Shaping a minibinder against a bacterial FMN reductase

Our target is a bacterial NADPH-dependent FMN reductase, an enzyme that uses NADPH to reduce a flavin.

Here is its sequence: MKSKKILVISSSPRRKGNSDAMCDEFVKGALDAGHSAEKIFLGDLKIGYCRGCETCSHLRKPCPQKDDAAKVISAMISSDAIVLATPAYFYTMSAQLKTLIDRCCGDYEKMSGKEFYFIITAADSERENMERVVSSLNGFLDCLDNPSLKGVIMGLGVWHAGEIKGSPADEPLMGGSFFCGERITATFAYV

We start from this 63-residue minibinder: GLAMRMAAYLAAAQYVAQSILEDDELSPEQKQDLLEKLMERVMERLEALIKADEKGEGKDDGQ

Modelled complex:
């Protein structure tokens, strides 16, 4: 079996929140199956805002900011699959995740053919509200060459623990399949 | 919560299952064997998560 390298980016501001816990389980699932997986918790890193200087895009030189963004981006480039995990704040991704994405300006062309998962958590949410978060994340993927969104895992506000035993294929709390454009072969994990 | 952790684990397992099915260097018999082993590990992990959640949902304060 060909081993895949999976990078899980946890952008929650707090460790052990719902989004971060889902990242831990994704990593465990990948490792149990014989793939390599690494989790990066952005809250432990120093990643500054893009300053719009255009050094990377216009002059084709490395970003002059010497912080942790470079090593995260290097890990993204070397991975086969990337999980972008974020709480939903104001109908979009966390500031930490967006800050990292903005720093990809000089290197996104090196991320061709990557497979992606989104993990999205929200306190109150209707599925419709989470589609805006997915749309924002897909904005990043749309800049890449040949991306493949493999699935979206949504952790929505109300959990109905008793329903797990009654509806394994149709549980509303476990998310579902959806398509973002026509480039998605989406599959979901169900309980 | 429990469901969130189960969903994330299963998404990773499903990614692996798809990687097995797409591997042109595996015979159908090898694919079947790997998928069966994967399912066994998935069932074991789900049972462990359910057990851990049942302990955490008790009103026992750790007396």
């Amino acid at each position: 079996m060909k081993s895949k390298k999976i990078l899980v980016i946890s952008s929650s501001p707090r460790r052990k929140g719902n989004s971060d816990a889902m990242c831990d389980e994704f990593v465990k699932g990948a490792l149990d199956a014989g793939h390599s997986a690494e989790k990066i918790f952005l809250g432990d890193l120093k990643i500054g805002y893009c300053r719009g200087c255009e050094t990377c895009s216009h002059l084709r030189k490395p970003c002059p900011q010497k912080d942790d963004a470079a090593k995260v981006i290097s890990a993204m480039i070397s991975s086969d699959a990337i999980v972008l995990a974020t709480p939903a704040y104001f109908y979009t991704m966390s500031a930490q995740l967006k800050t990292l994405i903005d720093r990809c300006c000089g290197d996104y062309e090196k991320m061709s053919g990557k497979e992606f998962y989104f993990i999205i958590t929200a306190a109150d949410s209707e599925r419709e509200n989470m589609e805006r978060v997915v749309s924002s994340l897909n904005g990043f993927l749309d800049c890449l060459d040949n991306p493949s969104l493999k699935g979206v895992i949504m952790g929505l506000g109300v959990w109905h623990a008793g329903e797990i035993k009654g509806s394994p294929a149709d549980e509303p709390l476990m998310g579902g399949s959806f398509f973002c454009g026509e480039r998605i072969t989406a599959t979901f994990a169900y309980v | 919560g429990l469901a969130m952790r189960m969903a994330a684990y299963l998404a990773a397992a499903q990614y692996v299952a798809q990687s097995i099915l797409e591997d042109d260097e595996l015979s159908p018999e090898q694919k079947q064997d790997l998928l069966e082993k994967l399912m066994e590990r998935v069932m074991e992990r789900l049972e462990a998560l359910i057990k851990a959640d049942e302990k955490g949902e008790g009103k026992d304060d750790g007396q």

The site combines a target helix, running roughly from N18 to A33, with strand residues such as I6, Y117 and I153 and the loops around them. None of these binders has been made or tested, so every structure and binding effect is a prediction. Each round builds on the best design so far and is judged against it.

Round one tries M4F/A8G, both in the binder's first helix, and is predicted to bind worse. One change makes a flexible side chain aromatic, and the other removes a methyl group. Neither the start nor this variant can be placed reliably on the target, so contacts offer no explanation.

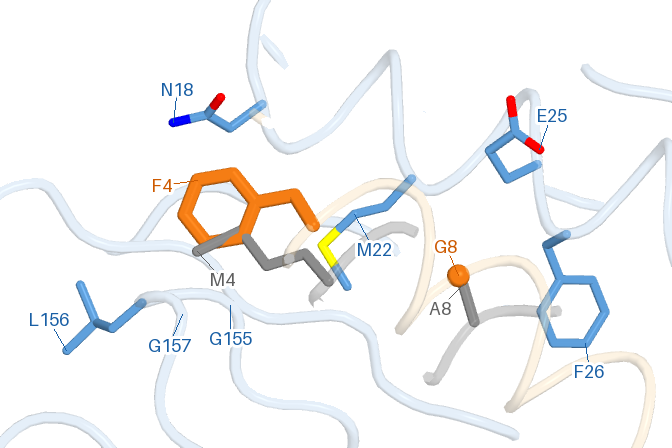
M4F/A8G near target M22, E25 and F26, with old side chains gray, new ones orange and target residues blue. In every panel, a dashed line is a polar contact in that particular model; some don't hold up in repeat predictions, and the text doesn't count them.

In round two, A8G/G62P is predicted to strengthen binding greatly. A defined complex emerges, with binder G8 just grazing target M22, E25 and F26, while P62 in the tail finds no lasting partner. Glycine may let the helix sit closer, but it was also present in round one, so we cannot credit it alone. Both changes carry forward.

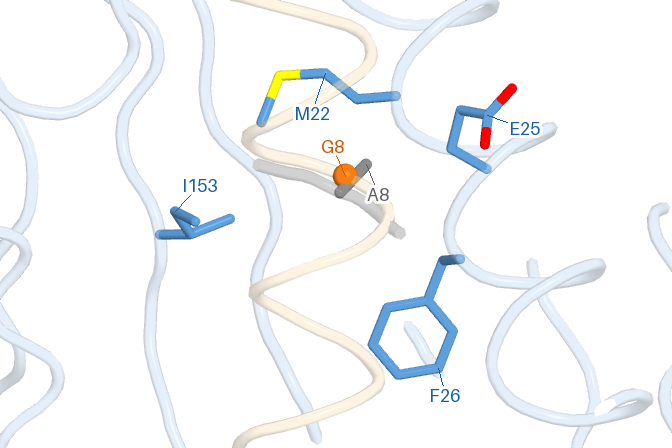
A8G beside target M22, E25, F26 and I153.

Round three, G8H/L49Y, is strongly disfavored by the calculation. Binder G8 lay close to the target helix, and L49, in the binder's second helix, rested against target E25. With rings at both positions, the model no longer settles on a complex. Crowding is plausible at either.

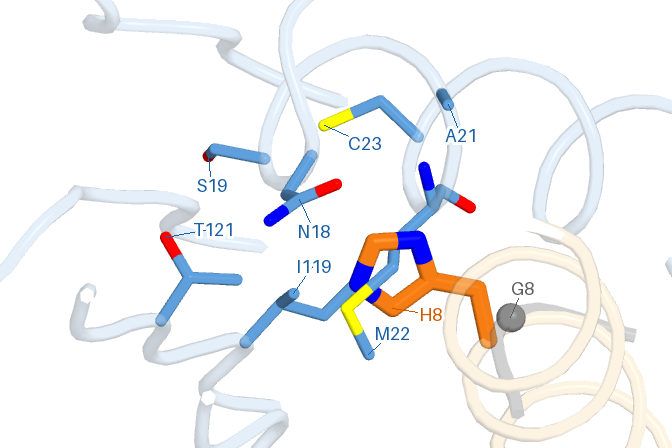
G8H laid onto the earlier pose, near target A21, M22 and I119.

Next comes M4A/Y9Q, which is predicted to bind much worse. Binder M4 nestled against target N18, M22 and G155, while Y9 lay along K28 and G29 and hydrogen-bonded to D32. Alanine has little reach, and glutamine can hydrogen-bond but lacks a broad aromatic face. The binder's placement becomes uncertain, perhaps because both patches lose cover.

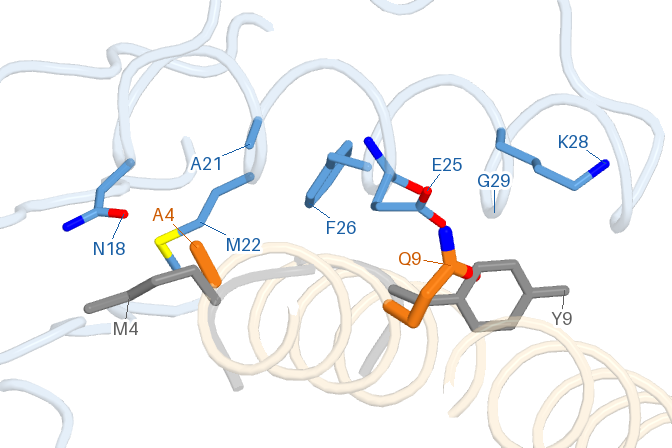
M4A/Y9Q laid onto the earlier pose, with target N18, M22, K28 and G29.

Round five pairs G8I with P62A and is computed to be highly unfavorable. No clear binding mode remains. Binder P62 had no persistent contact to lose, so suspicion falls on the branched isoleucine, which needs room beside target M22, E25 and F26. Still, a more flexible tail could contribute.

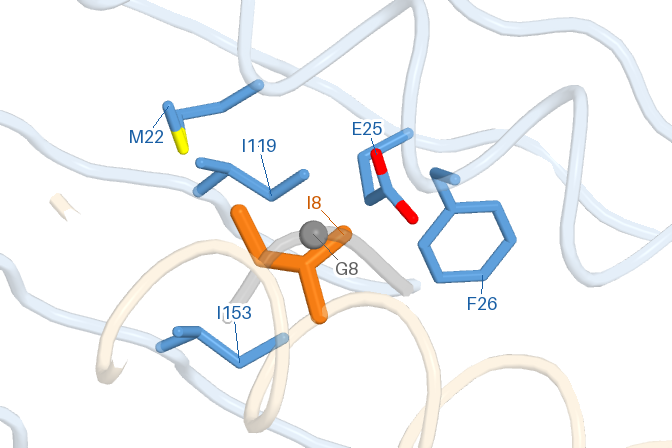
G8I among target M22, E25, F26 and I153.

With M4A/G8Y, round six is predicted to weaken binding sharply. The binder again lacks a dependable placement. It gives up the methionine that reached target N18, M22 and G155, and adds a large ring where glycine already brushed the surface. Bulk at one position evidently does not make up for trimming the other.

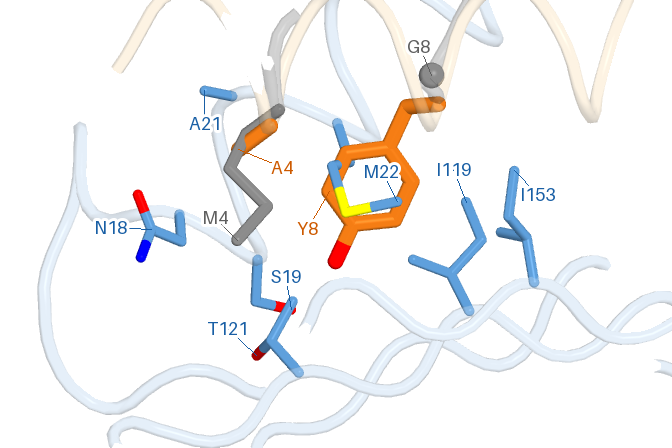
M4A/G8Y laid onto the earlier pose, near target N18, M22, T121 and I153.

Round seven brings A11I/D53E, predicted to be strongly deleterious. Binder A11 tucked its methyl group against target F26, Y117 and I153, whereas D53 had no regular partner and keeps its charge as glutamate. The defined complex is lost. Isoleucine suits a hydrophobic patch chemically, so the likelier problem is its size.

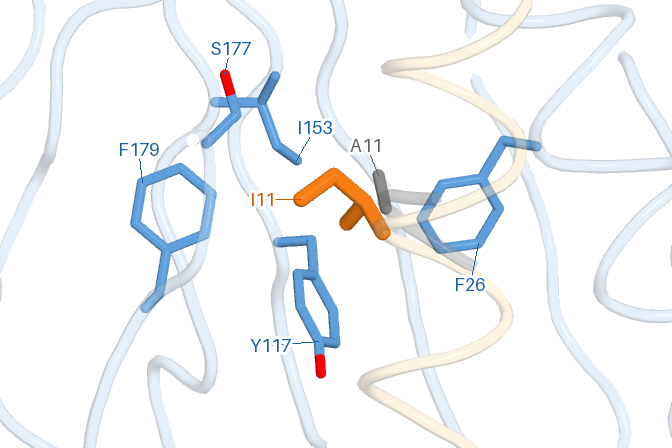
A11I facing target F26, Y117 and I153.

In round eight, Y9L/L10Y is predicted to bind far worse. Leucine at binder position 9 cannot form the tyrosine's hydrogen bond to target D32. Next door, L10 leaned on target F188, and tyrosine brings a longer, more polar side chain. Either could explain why the binder no longer docks convincingly.

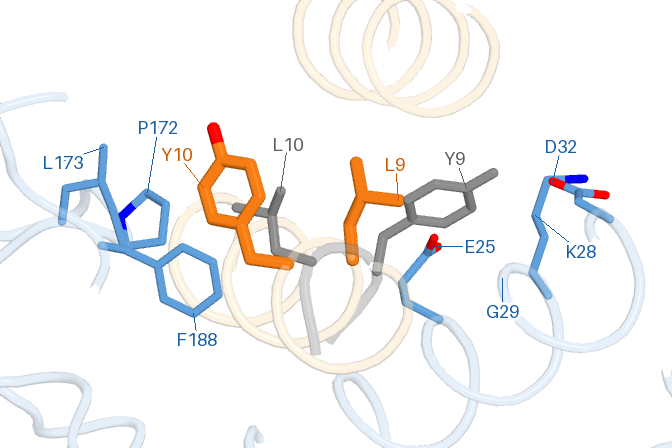
Y9L/L10Y laid onto the earlier pose, with target K28, G29, D32 and F188.

Round nine, M4A/A11L, is heavily disfavored by the calculation and leaves the complex unresolved. Leucine, like isoleucine, may overfill the space beside target F26, Y117 and I153. But the binder also loses the reach of M4 toward target M22, and M4A has come with a large predicted loss in all three of its pairings.

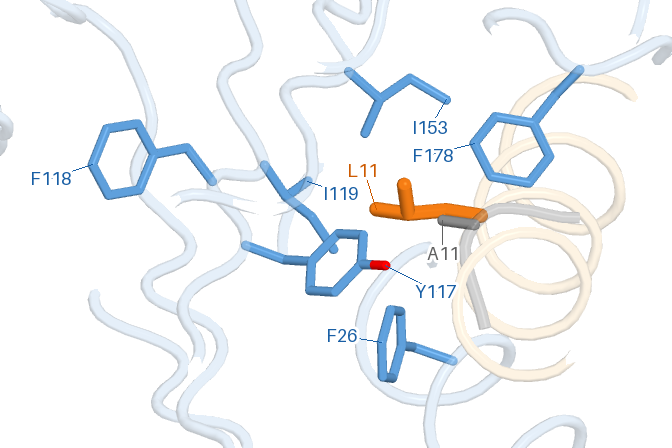
A11L beside target F26, Y117 and I153.

For round ten we have A3N/Y15L, computed to be very unfavorable. Here the binder does dock, in an altered position, and its residue 3 moves from target D170 to W159. Binder Y15 touched target I6, F26, A81, Y117 and K150 and hydrogen-bonded to E115. Leucine keeps I6, F26 and Y117 and adds H35, but loses the rest.

Elsewhere, binder A11 parts from target Y117, and hydrogen bonds vanish from binder Q14 to Y117 and from binder R41 to the target D32 backbone. New ones join binder Q18 to target Y117 and binder D23 to the target K2 backbone, apparently without compensating. This suggests that the tyrosine helps hold the helix in register, though A3N may share the blame.

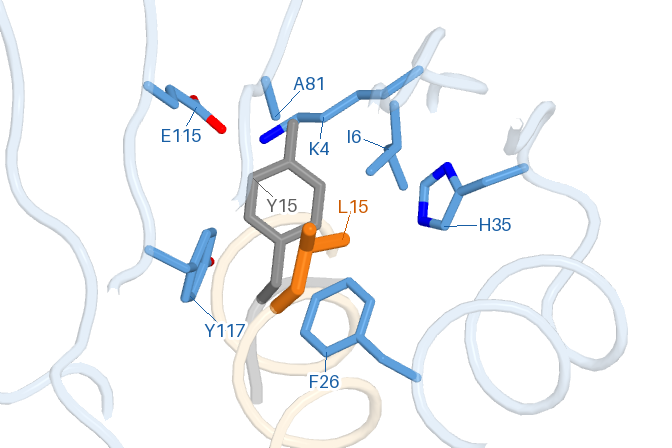
Y15L amid target I6, F26, H35, E115 and Y117.

Round eleven, M4Y/D61E, is predicted to be beneficial. Binder Y4 keeps methionine's contacts with target N18, M22 and G155, adds T121 and W159, and hydrogen-bonds to the backbone of L156. In the tail, E61 touches target K16, where aspartate had no stable partner. As the binder resettles, its A7 meets target W159 and its S19 loses a hydrogen bond to target K4.

A ring with a polar tip seems to suit this mix of side chains and loop backbone. Phenylalanine, tried in round one, lacks that tip, but its partner change and background differed, so the hydroxyl's value remains an inference. We keep both changes.

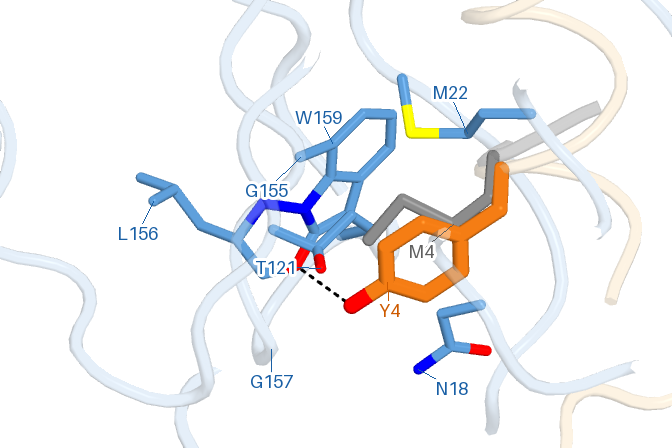
M4Y with target N18, M22, T121, G155, L156 and W159.

In round twelve, R41N/D53Y is predicted to weaken binding substantially. Binder R41 reached from the second helix to lie against target D32 and hydrogen-bond to its backbone. Asparagine is neutral and probably too short for that, and the model loses its clear placement. Binder D53 had no consistent target contact, though tyrosine there could affect the binder itself.

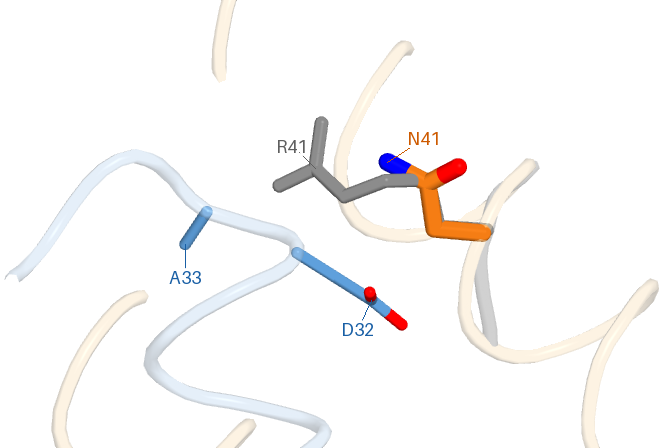
R41N laid onto the earlier pose, near target D32 and A33.

Round thirteen tries A11Y/L34M and is predicted to bind much worse, with no trustworthy arrangement of the two proteins. Binder L34 touched only target M1, and methionine is a mild substitute. Tyrosine is the third larger residue tried at binder position 11, and again the result fits a tight space against target F26, Y117 and I153.

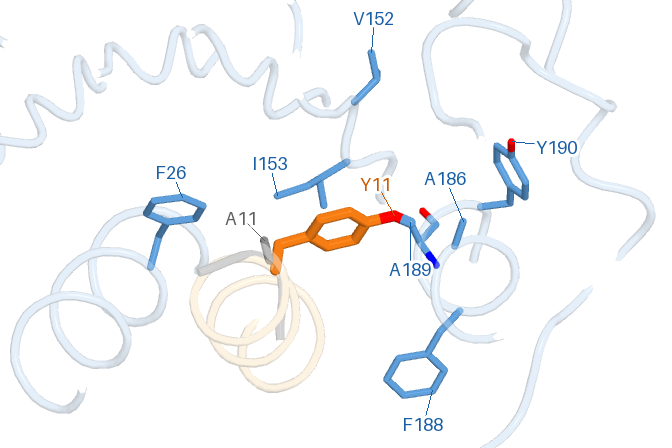
A11Y near target F26, I153 and F188.

Then comes Y15G/Q63G, predicted to be severely deleterious. The binder's terminal Q63 only skimmed target N18. Its Y15, however, spanned target I6, F26, A81, Y117 and K150 and hydrogen-bonded to E115. Glycine removes that whole side chain and can loosen a helix, which probably explains why the complex becomes ill-defined.

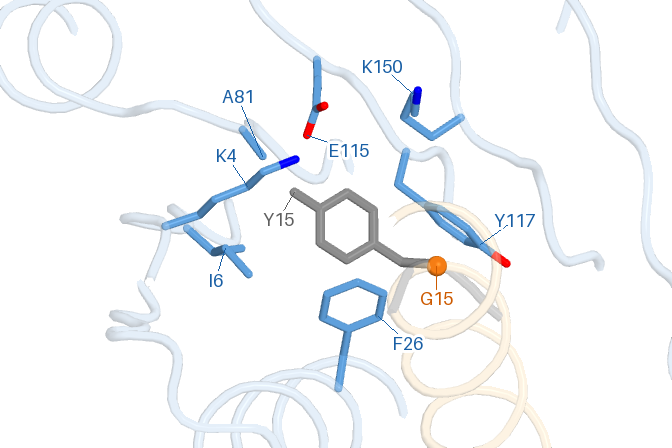
Y15G laid onto the earlier pose, with target I6, F26, E115, Y117 and K150.

Round fifteen, E40K/G58F, is favored by the calculation. Neither the charge reversal in the second helix nor the new ring in the tail makes a sustained target contact, and nor did the old residues. The binder does readjust: its Y4 gains contact with target L156, its R5 meets target A21 and forms a salt bridge with D24, and its A7 leaves target W159. The effect appears indirect, and the contacts do not reveal which change causes it. Both are kept.

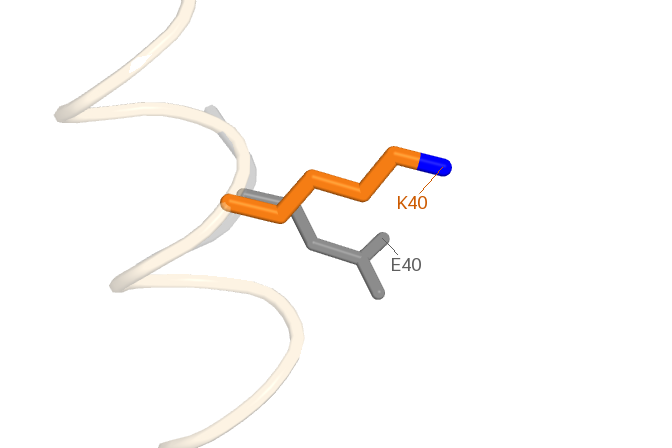
E40K with the old binder laid onto the new pose, and no target residue close enough to draw.

That makes this the best design overall, carrying M4Y/A8G/E40K/G58F/D61E/G62P. It has a confidently modelled interface and is predicted to bind far better than the start.

Its sequence is: GLAYRMAGYLAAAQYVAQSILEDDELSPEQKQDLLEKLMKRVMERLEALIKADEKGEFKDEPQ

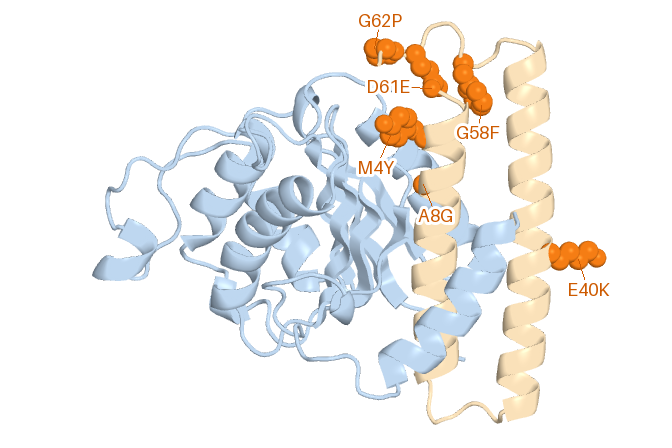
The whole final complex, with the target pale blue, the binder pale orange and side chains that differ from the start as orange spheres.

So what does this target want? Because changes always came in pairs, each preference is an inference. The predictions favor a first helix that mixes large and very small side chains. At binder position 4, they favor tyrosine against target N18, M22, T121, G155 and L156. At 15, they favor another, covering target I6, F26 and Y117 and hydrogen-bonding to E115. A third at 9 hydrogen-bonds to target D32, while leucine at 10 meets F188. Binder positions 8 and 11, both near target F26, fare best as glycine and alanine.

Long charged side chains complete the modelled interface. Binder R5 pairs with target D24 and E25, binder R45 with target E25, and binder E22 with target K150, while binder R41 lies against target D32. The tail, with P62, ends up along target R14, K16 and G17.

The predictions disfavor adding bulk at binder positions 8 and 11, cutting position 4 to alanine, shortening R41, and trading the tyrosines at 9 and 15 for smaller residues. They favor a helix that sits close to the target, with its aromatic side chains reaching into the space around it.